# Fitting a nanobody to a bacterial esterase

How can a binder cover exposed aromatic rings and methionine while also satisfying the charged and polar groups around them? A largely helical site on this bacterial esterase poses that problem to a nanobody.

Target sequence: MGMRREFHRMYSPAVGRDMDFLVFGHYGAPVIAFPSGGGHFYDFENNGMIAAVGHLIEAGKIKVYCPDGLDHESWLNDGLDVHWRGVRHNAYEDFILYDLVRWIRDDCHDHSLRVALTGCSLGAYHAANMALKYPHVFHYSLCMSGRYDLGAIVGGGSGSMEFYFNNPLAYMYNVHGTELDHIRYNTHVALVCGQGAWEGKCLNETHRLADILRDKGISHERDIWGHDVEHHWYWWRQQIAFHLGKTFG

Starting nanobody: QVQLQESGGGLVQPGGSLRLSCSASGSISSLFLVGWYRQALGKQRELVANIARDGNTNYIDSVKGRFTISRDNAKNMVYLQMNSLKPEDTAVYFCNAARLQSPYSLRYKSYWGQGTQVTVSS

Modelled complex:
């Protein structure tokens, strides 16, 4: 492929260190692609996800930005109390929201540009959570085989403010009025999940989040694939191609 | 710019009861989440209980069944009823609240009260 591919390194004041990311494409709607749980900036490409949407990228329909993850310093850090995992996660959100989105807007020459999100597994959690929290920036999220019950992700509940405000299965019940209207009118959440091997927890949590979005009147899609569709990059390559092709093609 | 003020702390014997109160400048109905934290001498501050705008409550395991958090929007108050108190409940108790910074996102700001001492000792 002759598509633009660039590696960049950017200091994140919130994270307190350099964060790496890859950029793919020359024109089109910007998409941030989160790595799967514990993954890195190169994992989306190495698992064939860029190739799966290469036709959209080369046609100038989308530009894909693959940032590094912080899961091992945050939600997946078993050596850290859940409150402090949430503090680290919020630092990661600040990197995405204020550093990476700003960089994307400069790269696309549009300082009011809104951005799409996508990811698989824990990456889908990040895509859903940030789209629901920040609908003024993130207008679309494609969430494949996601985990959305933060208590299950960290192995127990927490009452910390940082845990609550990152648990969409909890905070969405308390979203009403003007805040709810902004989510309703400014973002769309596509929830995709198979029913095969290793999808059980993701399937349950996908239904639970989709039910909340339905009850709150939030624009969403619930796309449940067959019992042969597993928690795996093979199926995620097909799902990303289908959904991004439908939305941006 | 939310000011929180706690009251109701004091000295009590094991098995006794106290009711903590938290008042806020402005309406508590606009606060997304209000809760109680405590800090024992030499320990980190820990959550005790919280209550969301929709009335949903959370408690840490060590206080379940003994403590009850509630809110009264008309009186602009949040309460922590503490029953069957134990020496390990001895701590400074802080009221904490989250307010959304704008209607456009769920970005929040957190506010703390000054704290009120609870001492459980025979």
């Amino acid at each position: 492929m002759g598509m633009r591919r660039e590696f960049h390194r950017m200091y994140s004041p919130a994270v307190g260190r350099d964060m790496d990311f890859l950029v793919f494409g020359h024109y089109g709607a910007p998409v941030i692609a989160f790595p799967s749980g514990g993954g890195h900036f190169y994992d989306f490409e190495n698992n064939g996800m860029i190739a799966a949407v290469g036709h959209l990228i080369e046609a100038g329909k989308i530009k894909v930005y693959c940032p590094d993850g912080l899961d091992h310093e945050s939600w997946l850090n078993d050596g850290l109390d859940v409150h402090w995992r949430g503090v680290r996660h919020n630092a990661y959100e600040d990197f995405i929201l204020y550093d990476l989105v700003r960089w994307i807007r400069d790269d696309c020459h549009d300082h009011s540009l809104r951005v799409a999100l996508t990811g698989c597994s824990l990456g889908a959690y990040h895509a859903a959570n940030m789209a629901l929290k920040y609908p003024h920036v993130f207008h679309y999220s494609l969430c494949m085989s996601g985990r959305y019950d933060l208590g299950a992700i960290v192995g127990g509940g927490s009452g910390s403010m940082e845990f609550y405000f990152n648990n969409p299965l909890a905070y969405m019940y308390n979203v009403h009025g003007t805040e709810l209207d902004h989510i309703r009118y400014n973002t769309h959440v596509a929830l995709v999940c198979g029913q095969g091997a290793w999808e059980g927890k993701c399937l349950n949590e996908t239904h639970r989040l989709a039910d909340i979005l339905r009850d709150k009147g939030i624009s969403h899609e619930r796309d449940i694939w067959g019992h042969d569709v597993e928690h795996h990059w093979y199926w995620w390559r097909q799902q990303i191609a289908f959904h991004l092709g439908k939305t941006f093609g | 710019q939310v000011q929180l003020q706690e009251s109701g702390g004091g000295l009590v014997q094991p098995g006794g009861s106290l009711r903590l109160s938290c008042s806020a400048s402005g309406s508590i109905s606009s606060l997304f989440l209000v809760g109680w934290y405590r800090q024992a001498l030499g320990k980190q501050r820990e959550l005790v209980a919280n209550i969301a705008r929709d009335g949903n409550t959370n408690y840490i395991d060590s206080v379940k069944g003994r403590f009850t958090i509630s809110r009264d929007n008309a009186k602009n108050m949040v309460y922590l009823q503490m029953n069957s108190l134990k020496p390990e409940d001895t701590a400074v108790y802080f009221c904490n609240a989250a307010r959304l910074q704008s209607p456009y996102s769920l970005r929040y700001k957190s506010y703390w009260g000054q704290g009120t001492q609870v001492t459980v000792s025979s």

Every structure and binding outcome here is a computed prediction, and nothing has been measured. Each step mutates the reference, the best design so far. Mutated residues belong to the binder, and the partners they touch belong to the target. Numbering is sequential along each chain, without an antibody scheme.

## 1. Arg53→Leu and Ser105→Thr

Arg53 in CDR2 hydrogen-bonds to Asn174 and forms a salt bridge with Glu179, while Ser105 in CDR3 rests on Tyr134. True or false: this variant and the starting reference bind about equally?

False; the variant is predicted to bind worse. Leu53 keeps only packing against Asn174, and Thr105 adds a hydrogen bond to the Lys133 backbone. Either the lost polar contacts or threonine's extra bulk could be responsible.

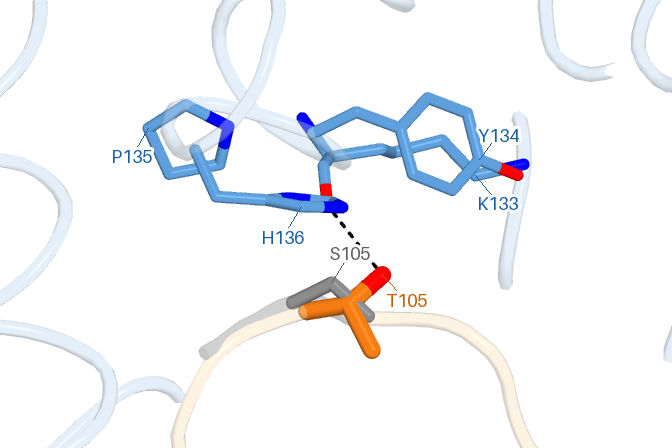
Ser105→Thr beside target Lys133, Tyr134 and His136, with the old side chain gray, the new one orange and target residues blue. Each close-up shows one of several predicted models, with close polar atoms joined by dashes; some don't hold up in repeat predictions, and the text doesn't count them.

## 2. Phe32→Leu and Tyr108→Pro

Phe32 in CDR1 touches Tyr164, Phe165, Asn174 and Val175, and Tyr108 in CDR3 lies against Met161 and Phe165. Would this variant lose grip?

Yes, its modelled grip loosens. Leu32 reaches only Phe165. Pro108 keeps both partners, but the binder's neighbouring Arg107 trades target Tyr98 for other contacts, suggesting that proline's rigid backbone disturbs the loop.

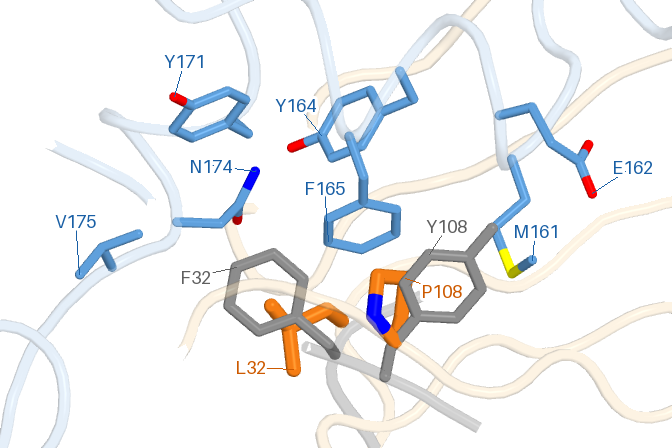
Phe32→Leu and Tyr108→Pro with target Met161, Tyr164, Phe165 and Asn174.

## 3. Leu106→Val and Ser110→Tyr

In CDR3, Leu106 pairs backbones with Lys133 and nestles against Lys133, Tyr171 and Val175, while Ser110 grazes Met161. Are these mutations likely to strengthen binding?

No, they are predicted to weaken it greatly. The variant cannot be placed reliably on the target, so no contacts explain the result. Valine may be too short, or tyrosine too large.

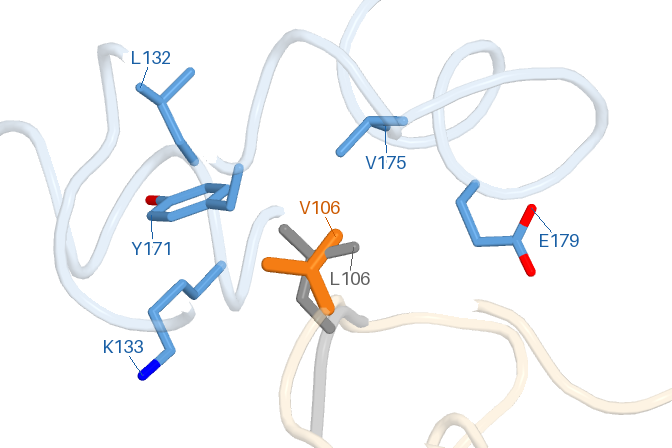
Leu106→Val among target Lys133, Tyr171 and Val175.

## 4. Ser105→Glu and Leu106→Trp

Ser105 sits on Tyr134, and Leu106 against Lys133, Tyr171 and Val175. If both grew, would binding suffer?

Yes, predicted binding suffers. Glu105 only brushes Tyr134 and His136. Trp106 reaches Tyr134 and Phe165 but gives up Val175 and the backbone hydrogen bond to Lys133, a pairing that may be worth more than the added surface.

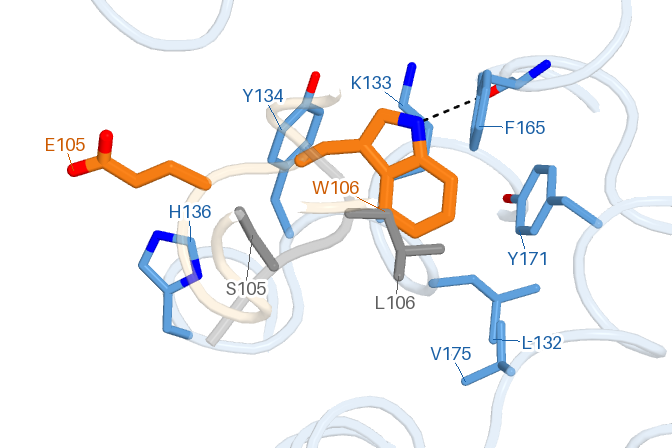
Leu106→Trp and Ser105→Glu with target Lys133, Tyr134, Phe165 and Tyr171.

## 5. Phe32→Trp, Ala98→Leu and Ser105→Asp

Phe32 spans Tyr164, Phe165, Asn174 and Val175, Ala98 in CDR3 meets Met161 and Phe165, and Ser105 touches Tyr134. True or false: variant and reference bind about equally?

False; computed binding is far worse. Trp32 loses Tyr164 and Val175, Leu98 keeps alanine's partners, and Asp105 adds His136. Crowding around target Phe165 is plausible, though the new charge could also contribute.

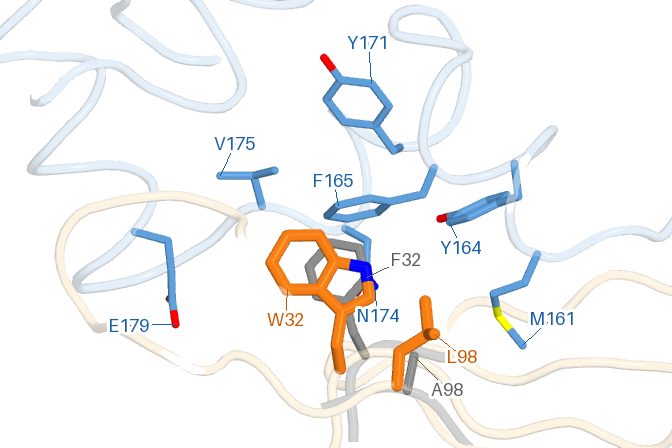
Phe32→Trp and Ala98→Leu around target Met161, Tyr164 and Phe165.

## 6. Ala98→Gly and Ser110→Ala

Ala98 contacts Met161 and Phe165, and Ser110 just reaches Met161. Would trimming both cost the binder grip?

No, its predicted grip tightens, and this variant becomes the reference. Gly98 and Ala110 merely skim the target. Elsewhere, binder Ala52 gains Tyr164 and binder Tyr104 gains a backbone hydrogen bond to His182, although Arg53 loses its salt bridge. Less bulk may let the nanobody settle differently.

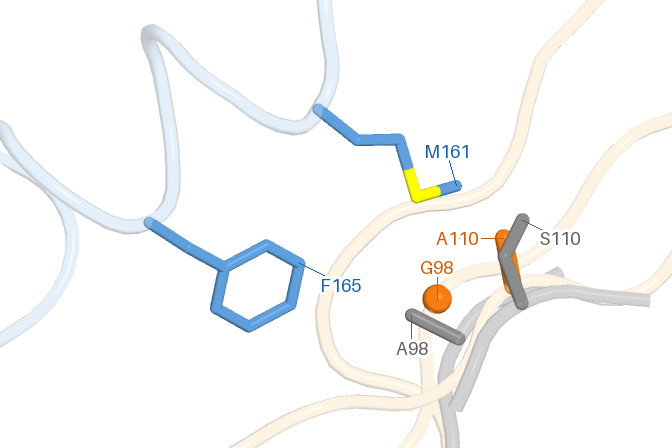
Ala98→Gly and Ser110→Ala beside target Met161 and Phe165.

## 7. Phe32→Leu, Arg99→Ala and Pro103→Glu

Phe32 still covers Tyr164, Phe165, Asn174 and Val175. In CDR3, Arg99 has no lasting partner and Pro103 touches Thr178. Is this trio likely to strengthen binding?

Yes, the prediction improves, and all three mutations join the reference. Leu32 keeps both aromatic partners, Ala99 makes no stable contact, and Glu103 adds His182, while binder Tyr104 loses its bond to that histidine. These contacts do not clearly explain the gain.

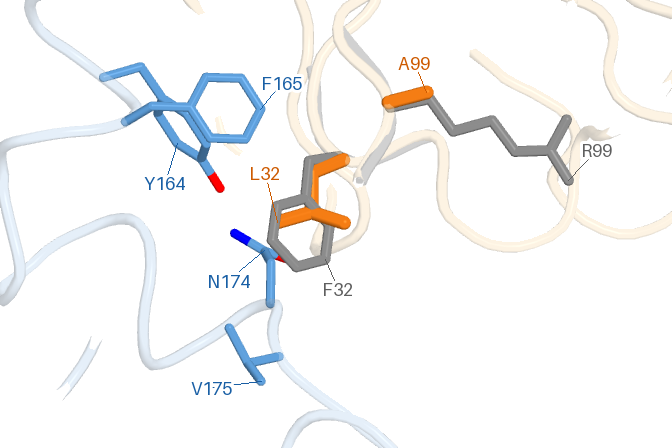
Phe32→Leu and Arg99→Ala with target Tyr164, Phe165, Asn174 and Val175.

## 8. Ser30→Arg and Arg53→Leu

Ser30 in CDR1 hydrogen-bonds to Glu179, and Arg53 to the Asn174 backbone. Would binding suffer from these replacements?

No, it is expected to improve, and both are carried forward. Arg30 forms a salt bridge with Glu179, and Leu53 rests against Asn174. Since Leu53 also appears in the losing variant of step 1, the new charge pair is the likelier cause, though it is never tested alone.

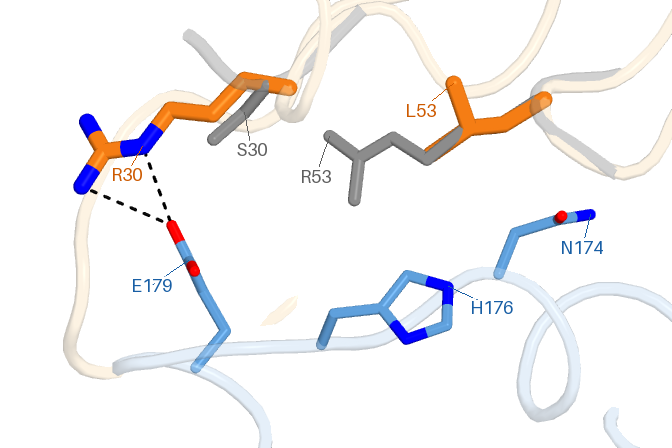
Arg53→Leu and Ser30→Arg near target Asn174, His176 and Glu179.

## 9. Ala52→Ile and Ser105→Gln

Ala52 in CDR2 lies against Tyr164, and Ser105 against Tyr134. True or false: the variant binds about as well as the new reference?

False; it is predicted to bind far worse. Both residues keep their partners, and Gln105 adds His136, so the contacts leave the drop unexplained. One or both positions may lack room for a larger side chain.

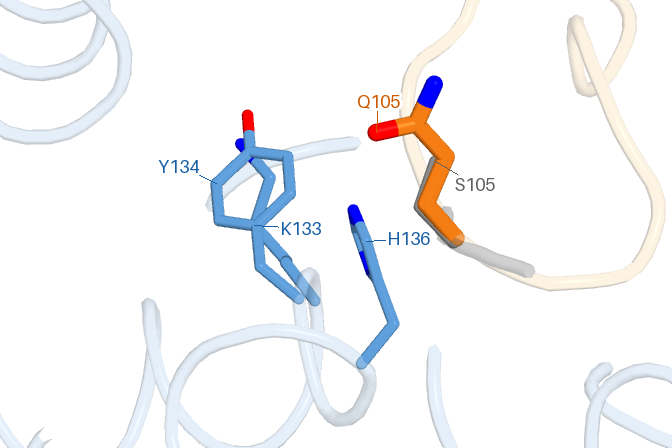
Ser105→Gln beside target Lys133, Tyr134 and His136.

## 10. Leu33→Arg, Ala99→Gly and Glu103→Gln

Leu33 in CDR1 covers Met161 and Tyr164, Ala99 grazes Phe165, and Glu103 meets Thr178 and His182. Would this variant lose its hold?

Yes, the modelled hold loosens sharply. The nanobody shifts, its residues 32 and 33 both lose Tyr164, and Gln103 makes only glancing contacts. Placing a charge on a hydrophobic patch is a likely cost, and glycine may also slacken CDR3.

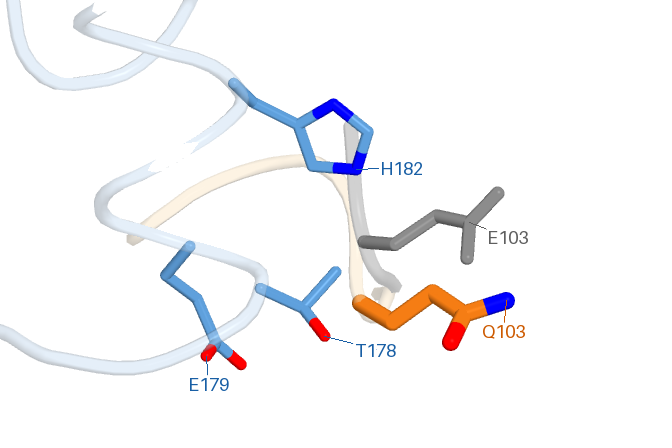
Glu103→Gln with target Thr178, Glu179 and His182.

## 11. Leu32→Met and Glu103→Ala

In the reference, Leu32 touches Tyr164, Phe165 and Asn174, and Glu103 touches Thr178 and His182. Is stronger binding likely?

No, the pair is predicted to be about neutral, so the reference stays. Met32 adds Tyr171, while Ala103 loses His182. Both mutations may be tolerated, or a gain may offset a loss.

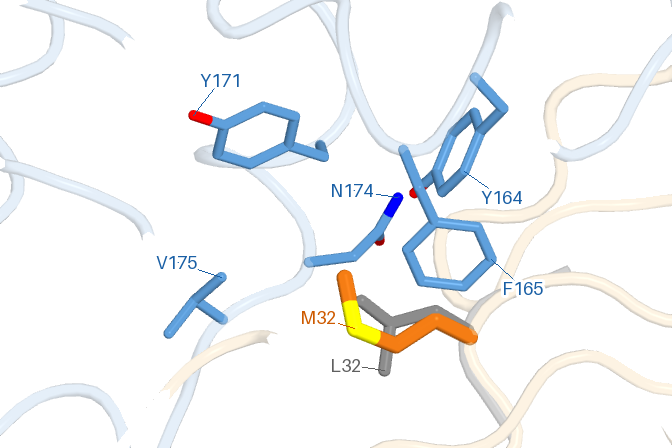
Leu32→Met among target Tyr164, Phe165, Tyr171 and Asn174.

## 12. Asp54→Thr and Ser105→Asp

Asp54 in CDR2 touches Asn174 and bonds to it through the backbone, while Ser105 rests on Tyr134. Would binding suffer here?

Yes, computed binding suffers badly. Thr54 adds a hydrogen bond to Asn174 and Asp105 reaches His136, but binder Leu32 and Ala52 both leave target Tyr164. Asp105 recurs from step 5, which suggests, without proving, that a carboxylate is costly to shield from water here.

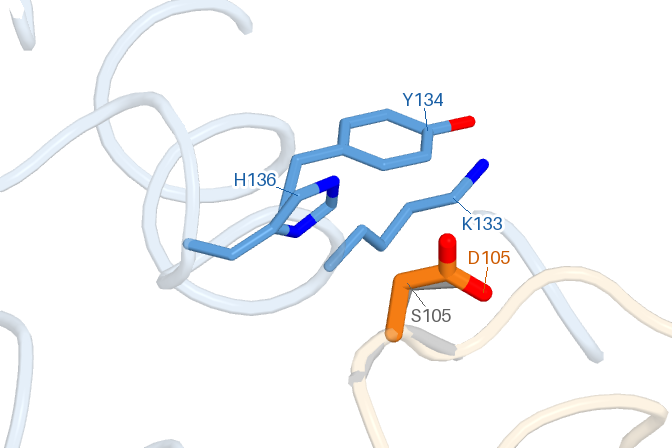
Ser105→Asp beside target Lys133, Tyr134 and His136.

## 13. Leu32→Tyr and Gly98→Met

Leu32 contacts Tyr164, Phe165 and Asn174, while Gly98 skims Met161 and Phe165. True or false: enlarging both leaves binding about the same?

False; predicted binding is much weaker. Met98 presses on Met161 and Phe165, and Tyr32 gains Val175 and His176 but loses Tyr164, as does binder Ala52. As in step 5, added bulk may prop the nanobody away from that ring.

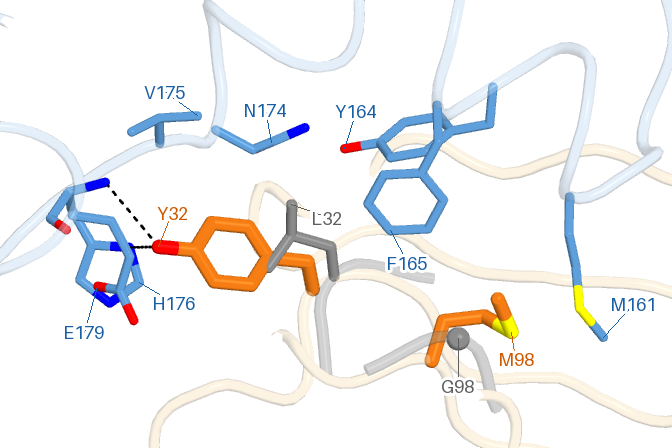
Leu32→Tyr and Gly98→Met with target Met161, Tyr164, Phe165 and His176.

## 14. Leu32→Arg, Leu53→Arg and Glu103→Ser

Leu32 lies on Tyr164 and Phe165 and shares Asn174 with Leu53, while Glu103 meets Thr178 and His182. Would this variant lose grip?

Yes, its grip is expected to loosen. Arg32 forms a salt bridge with Glu179 but leaves Tyr164, Arg53 hydrogen-bonds to His176, and Ser103 loses His182. The new polar bonds may not repay the lost packing, especially as binder Arg30 already pairs with Glu179.

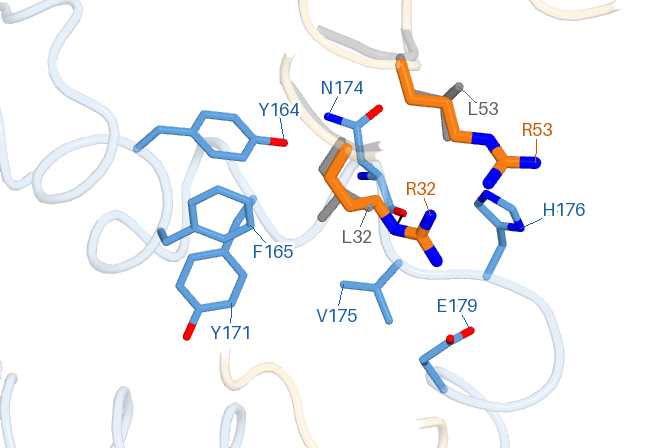
Leu32→Arg and Leu53→Arg with target Tyr164, Asn174, His176 and Glu179.

## What this target wants

The best design is the reference from step 8, carrying Ser30→Arg, Phe32→Leu, Arg53→Leu, Ala98→Gly, Arg99→Ala, Pro103→Glu and Ser110→Ala. It is predicted to bind far better than the start, with a confidently modelled interface.

Final sequence: QVQLQESGGGLVQPGGSLRLSCSASGSISRLLLVGWYRQALGKQRELVANIALDGNTNYIDSVKGRFTISRDNAKNMVYLQMNSLKPEDTAVYFCNAGALQSEYSLRYKAYWGQGTQVTVSS

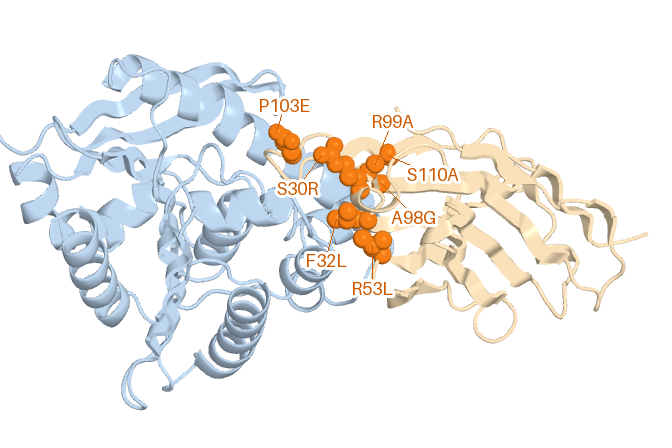
The final complex, with the target pale blue, the binder pale orange and side chains that differ from the start as orange spheres.

The predictions favor hydrophobic cover for target Met161, Tyr164 and Phe165: leucine or methionine at binder position 32, leucine at 33 and tyrosine at 108, with small residues at 52, 98 and 110. They also favor keeping binder Leu106, which pairs with the Lys133 backbone, and Ser105, whose replacements all appear in losing variants. Around this core, binder Arg30 and Arg107 pair with target Glu179 and Asp94, while the backbones of binder Asp54 and Tyr104 bond to Asn174 and His136. Position 103 seems more tolerant.

The predictions disfavor bulk at 98, tryptophan or tyrosine at 32, arginine at 32 or 33, and proline at 108. Because every step combines mutations, these preferences remain inferences about individual positions.